A phenylalanine on the side of a helix is the landmark of the site we are looking at, with glutamates along the same helix and a strand running beside it. The protein is 3-dehydroquinate dehydratase from Bacillus subtilis, and our binder is a nanobody.

Here is the target: MPHFLILNGPNVNRLGSREPEVFGRQTLTDIETDLFQFAEALHIQLTFFQSNHEGDLIDAIHEAEEQYSGIVLNPGALSHYSYAIRDAVSSISLPVVEVHLSNLYAREEFRHQSVIAPVAKGQIVGLGAEGYKLAVRYLLSQQGGESR

And here is the starting nanobody: QVQLVESGGGLVQAGGSLRLSCAASGLTFSPLDMAWFRRAPGKEREFVAAILAFRGRTYYADSVKGRFTISRDHAKNTVSLQMNSLRPEDTAVYYCAASVGTSPDEYYDESEYDYWGQGTRVTVSA

Every structure and every change in binding comes from a computed prediction, and nothing has been measured. Residues are numbered sequentially along each chain, without an antibody numbering scheme. Mutations are always in the binder, and each mutant is built on and compared with the best design so far, which we call the template.

We begin with L27H and F54Y. In CDR1, L27 only grazes target E40, while F54 in CDR2 nestles among target L5, T47, F49 and A60. Predicted binding is sharply reduced, and the nanobody can no longer be placed with confidence. A hydroxyl may be unwelcome in that mostly nonpolar patch, but we cannot separate its effect from the histidine's.

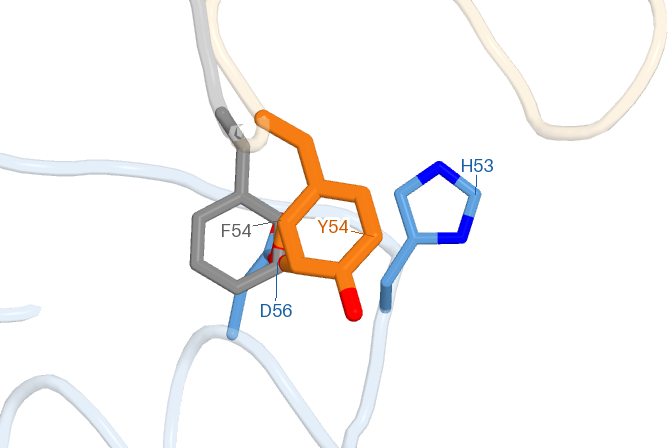
F54Y is shown near target H53 and D56, with the old binder laid onto the new pose, the old side chain gray, the new one orange and target residues blue. Only one of the repeated predictions is pictured each time, with dashes for its possible hydrogen bonds; the text follows the consensus of the predictions, so the two can differ.

Now take F29S by itself. This CDR1 phenylalanine touches target M1, E40 and H43, and its backbone hydrogen-bonds to target E40 and Q45. Predicted binding is essentially unchanged, so the template stays. Serine keeps the backbone bonds and adds a hydrogen bond of its own to target E40, which suggests that the ring is dispensable.

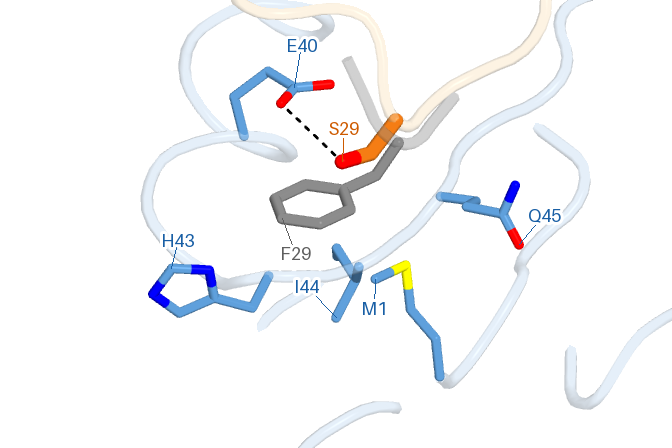
Here is F29S beside target M1, E40, H43, I44 and Q45.

Suppose F29S comes with L32Y and S99V. L32, also in CDR1, leans on our landmark, target F36, and S99 in CDR3 has no steady partner. This mutant badly underperforms in silico, with no reliable pose to inspect. Since F29S alone is tolerated, suspicion falls on the other mutations or on the combination.

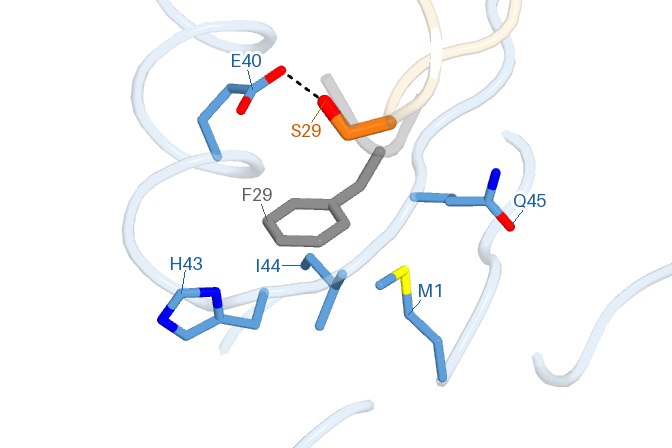
This mutant's F29S is drawn with target M1, E40 and H43 through Q45.

Over in CDR3, E112R and D114L replace two acidic residues, neither in steady contact with the target. Predicted binding is improved, and both mutations enter the template. R112 forms a hydrogen bond to target T29 and a salt bridge to target E32, while L114 rests against target T29 and T33. Shedding negative charge near an acidic helix could help, as could the new nonpolar contact.

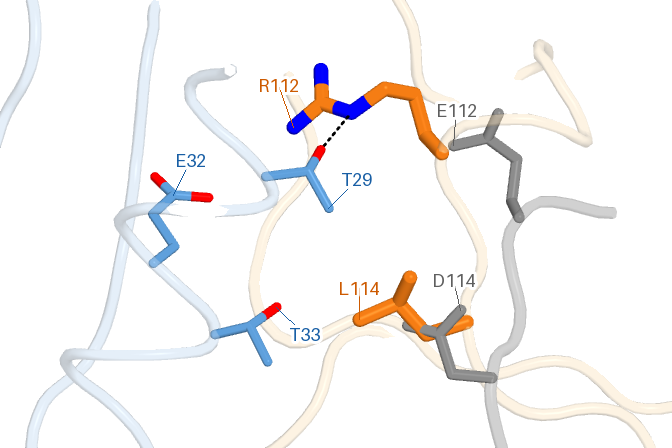
D114L and E112R appear with target T29, E32 and T33.

With F29L, we return to the ring that lies against target M1, E40 and H43. The mutation is predicted to be harmful. Leucine holds no steady contact, even through its backbone, and neighbouring binder S30 loses its hydrogen bond to the backbone of target L46. The loop seems to shift, so hydrophobicity alone is apparently not what this position needs.

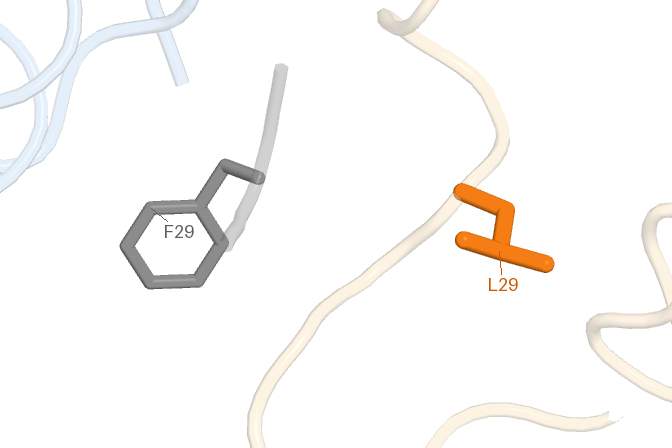
F29L is shown with the old binder laid onto the new pose and no target residue close enough to draw.

Next come F29N, R57Y and R112D. Along with that same ring, they remove the salt bridges from R57 in CDR2 to target D56 and from R112 to target E32. Together they are predicted to be harmless, though they are not kept. N29 preserves the backbone bonds and adds polar contacts, Y57 lies against target F49, and D112 still hydrogen-bonds to target T29. Either those bridges matter little or the new contacts compensate.

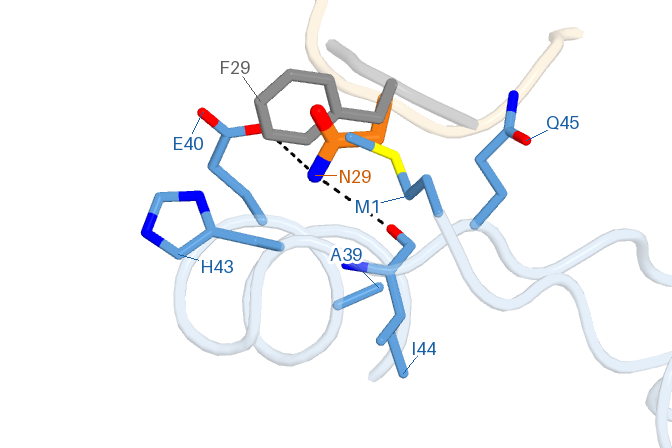
F29N sits among target M1, A39, E40 and H43 through Q45.

Consider G101K with L114T, both in CDR3. G101 just brushes target E32 and F48, and L114 covers target T29 and T33. The pair underperforms the template in silico. K101 reaches target E32, but T114 has no lasting contact. Losing the leucine's packing is a plausible cause, although replacing a flexible glycine could also disturb the loop.

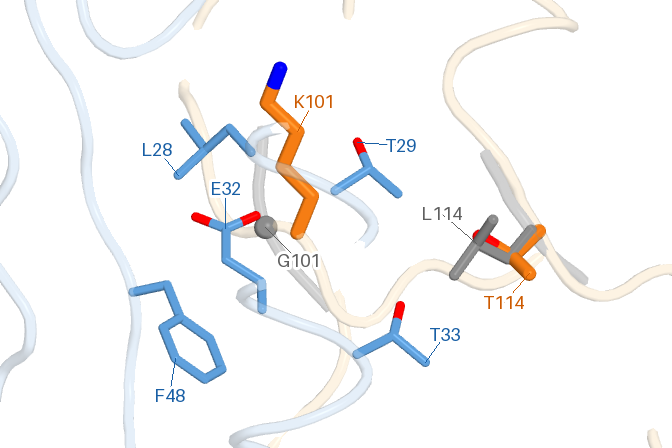
G101K and L114T are drawn with target L28, T29, E32, T33 and F48.

F29S now joins T102Y and D105G. In CDR3, T102 skims target Q50, and D105 hydrogen-bonds to target N52 and H53. Predicted binding stays about level, and we keep the template. S29 holds the usual backbone bonds, Y102 touches target Q50 and bonds through its backbone to target E32, and G105 lets go of the target. Gains and losses may be cancelling.

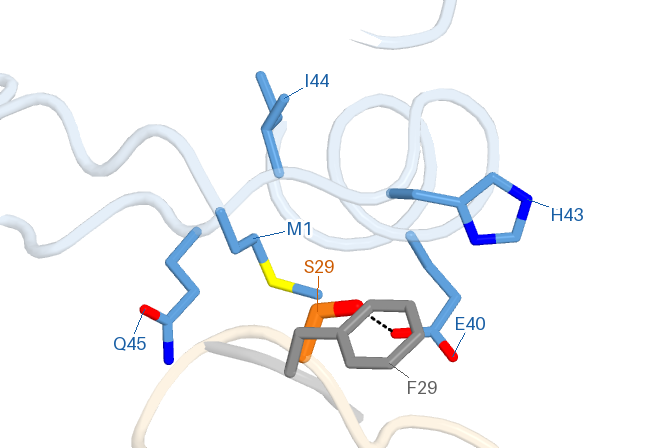
Target M1, E40, H43, I44 and Q45 surround F29S.

What about F29Q alone, in place of the ring against target M1, E40 and H43? It performs much like the template in silico and is set aside. Glutamine retains those contacts and the backbone bonds, and adds hydrogen bonds to the backbone of target A39 and I44. Losses elsewhere, including binder R57's salt bridge, may offset them.

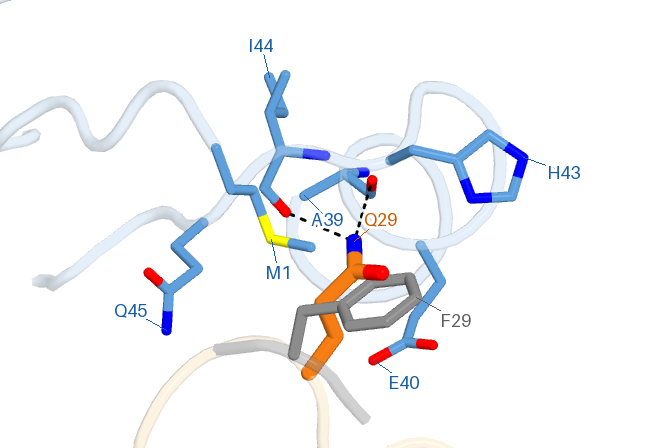
F29Q is seen with target M1, A39, E40 and H43 through Q45.

Now we combine F29S, L32Y and P104A. F29 lies by target E40, L32 meets target F36, and P104 in CDR3 touches target F49. This mutant outperforms in silico and becomes the template. S29 hydrogen-bonds to target E40, and Y32 stays on target F36. A104 touches target F49 and S51 and makes a backbone-to-backbone hydrogen bond with target Q50.

Alanine has the backbone NH that proline lacks, which is an attractive explanation, though no mutant isolates it. And since F29S and L32Y are acceptable together here, S99V becomes the likelier culprit in their earlier combination.

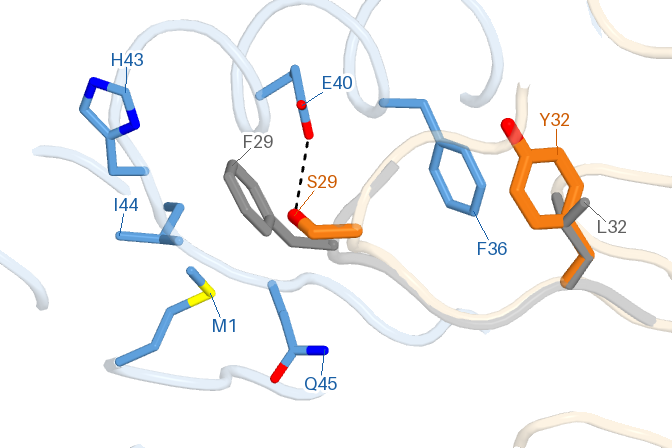
F29S and L32Y appear with target M1, F36, E40 and H43 through Q45.

R112N replaces the arginine that hydrogen-bonds to target T29 and pairs with target E32. Predicted binding is about the same, and arginine stays. Asparagine makes only glancing contact with target T29, so the salt bridge looks optional. That hints that the earlier gain owes more to L114 or to removing acidic residues.

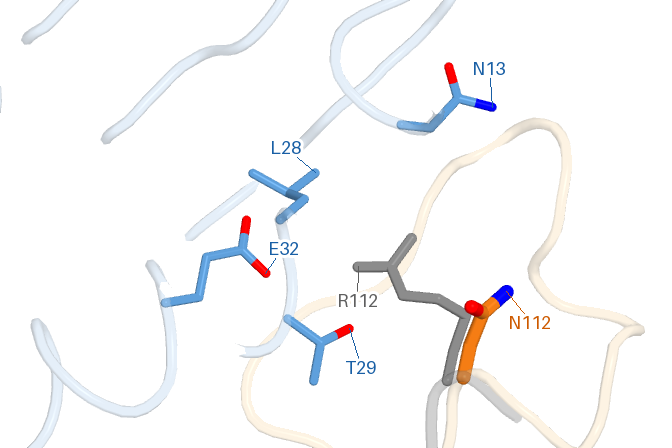
R112N is shown with target N13, L28, T29 and E32.

S30W and Y32V change two CDR1 residues that contact target F36, with S30 also bonding to the backbone of target L46. Predicted binding is greatly reduced. V32 still reaches target F36, but W30 trades the serine's contacts for a backbone bond to target Q45, and binder S29 loses its hydrogen bonds. Tryptophan's bulk probably displaces the loop, though valine may contribute.

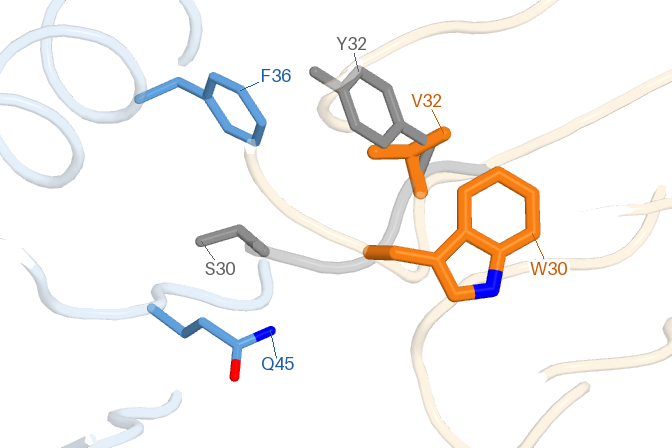
S30W and Y32V are shown by target F36 and Q45, with the old binder laid onto the new pose.

Next we pair L52I with E106L. L52 in CDR2 touches target F49, and E106 in CDR3 hydrogen-bonds to target N13. The combination is predicted to be harmful. I52 loses contact, while L106 lies against target N13 and L28 without the hydrogen bond. Either loss could matter, as could binder S29 giving up its bonds to target E40.

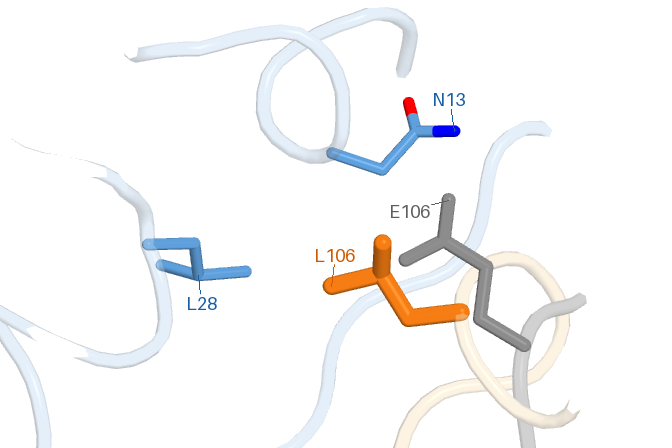
E106L is drawn beside target N13 and L28.

Take Y32L, R112E and L114A together. Y32 sits on target F36, R112 engages target T29 and E32, and L114 touches target T29. In silico, this mutant underperforms by a wide margin. L32 still meets target F36, but E112 hardly reaches target T29, and A114 has no steady partner. Because aspartate and asparagine are tolerated at binder position 112, I suspect the shortened side chain at 114, perhaps compounded by the added negative charge and the lost tyrosine.

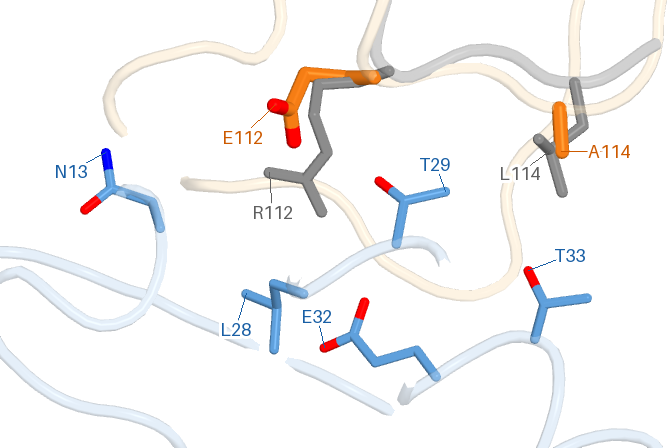
R112E and L114A appear with target N13, L28, T29, E32 and T33.

Y32W and F54L exchange two aromatic residues, the first on target F36 and the second among target L5, F49, A60 and Y68. The pair is predicted to be harmless, and the template stands. W32 keeps the contact with target F36, and L54 still reaches target L5, F49 and Y68. Both positions seem to accept another sizeable hydrophobic side chain.

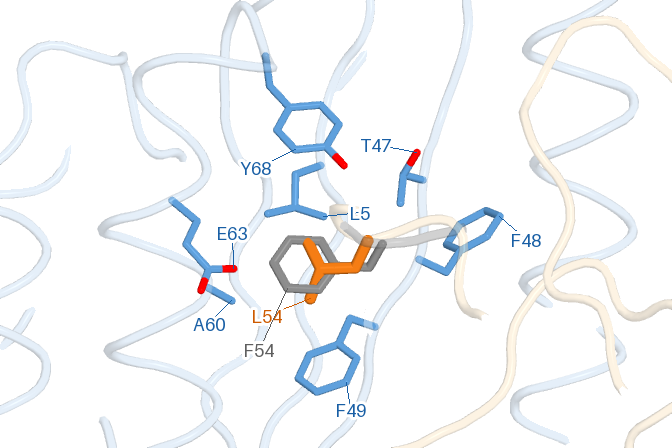
F54L is shown among target residues including L5, F49, A60 and Y68.

D105N removes the charge from an aspartate that hydrogen-bonds to target N52 and H53. Predicted binding is effectively unchanged, so aspartate remains. Asparagine makes the same bonds, including the one to the backbone of target N52, suggesting that this contact depends on polar geometry more than on charge.

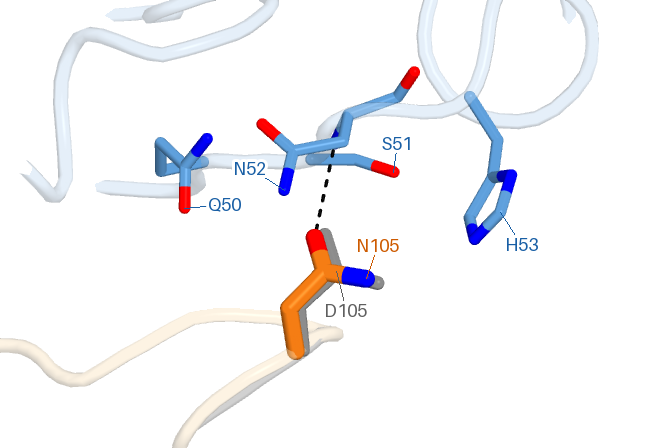
D105N lies alongside target Q50, S51, N52 and H53.

T102V swaps a hydroxyl for a methyl group on a residue that only skims target Q50. The mutation is predicted to be helpful, and it joins the template. Yet valine has no steady target contact, and while binder R57 gains contact with target F49, binder R112 loses its bonds to target T29 and E32. The contacts do not explain this gain, and an effect on the loop's shape is only a guess.

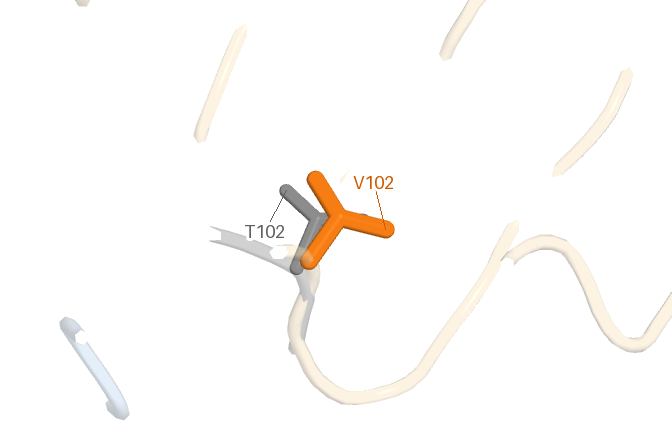
T102V is shown with no target residue near enough to draw.

Now consider T28H and R57F. T28 in CDR1 touches target E40, while R57 lies on target F49 and forms a salt bridge with target D56. Predicted binding is reduced. H28 spreads across target F36, Q37 and E40, and F57 keeps target F49 but loses the bridge. That loss may contribute, but tyrosine at 57 is tolerated in an earlier combination, so the histidine could equally be responsible.

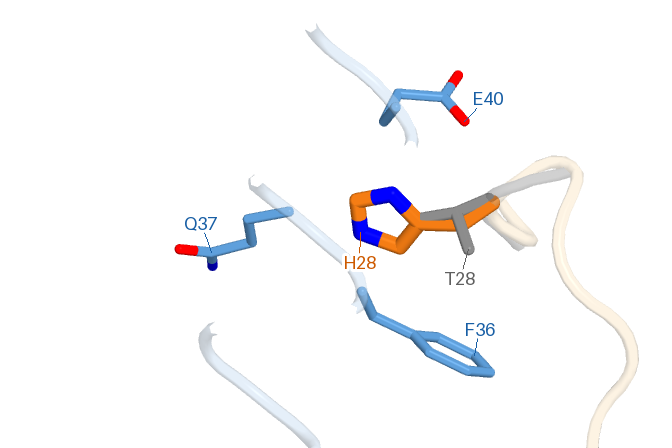
T28H appears with target F36, Q37 and E40.

S29Q comes paired with E106N. S29 hydrogen-bonds to target E40 and Q45, and E106 to target N13. The pair is predicted to be very harmful. Q29 keeps the backbone bonds and adds contacts, whereas N106 loses touch with the target and binder S103 loses its bond to target Q50. Since glutamine at 29 is tolerated on an earlier template, the shorter, uncharged residue at 106 is the likelier cause.

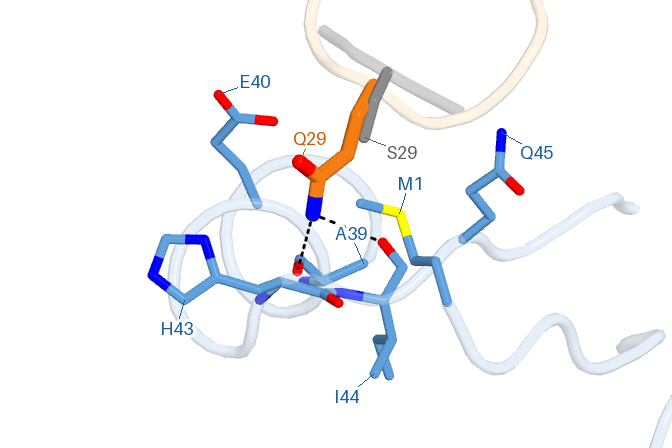
S29Q is drawn with target M1, A39, E40 and H43 through Q45.

That leaves us with the best design, which carries F29S, L32Y, T102V, P104A, E112R and D114L. It far outperforms the starting nanobody in silico, and its interface is predicted with confidence.

Here is its sequence: QVQLVESGGGLVQAGGSLRLSCAASGLTSSPYDMAWFRRAPGKEREFVAAILAFRGRTYYADSVKGRFTISRDHAKNTVSLQMNSLRPEDTAVYYCAASVGVSADEYYDESRYLYWGQGTRVTVSA

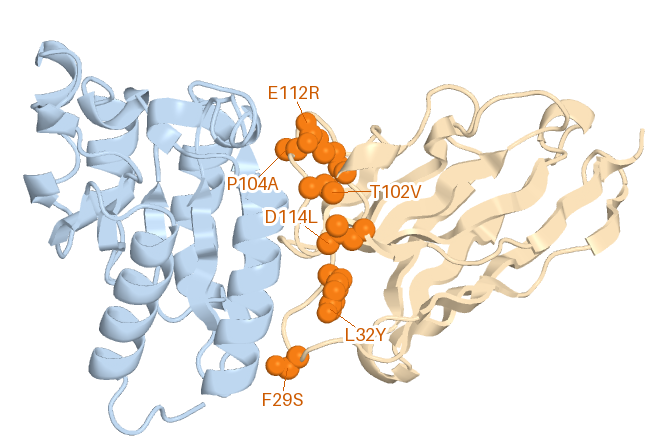
The whole final complex has the target in pale blue and the binder in pale orange, with side chains that differ from the start as orange spheres.

So what does this target want from a binder? In CDR1, the predictions favor a backbone that bonds to target E40 and Q45 from position 29, where serine, asparagine, glutamine and phenylalanine can all serve. They also favor a small serine at 30 to reach the backbone of target L46, and a large side chain such as tyrosine at 32 against target F36. In CDR2, they favor phenylalanine or leucine at 54 for the patch around target L5 and F49, with leucine retained at 52 and arginines at 55 and 57 facing target E63 and D56.

In CDR3, the predictions favor valine at 102, alanine at 104 with its backbone paired to target Q50, aspartate or asparagine at 105, glutamate at 106 reaching target N13, and leucine at 114 against target T29. Position 112 is permissive.

They disfavor leucine at 29 and, on the less certain evidence of combined mutations, bulk at 30, tyrosine at 54, valine at 99, replacing the glutamate at 106, and a small or acidic residue at 114. Overall, the predictions favor preserving backbone hydrogen bonds and well-fitted nonpolar contacts over simply adding salt bridges.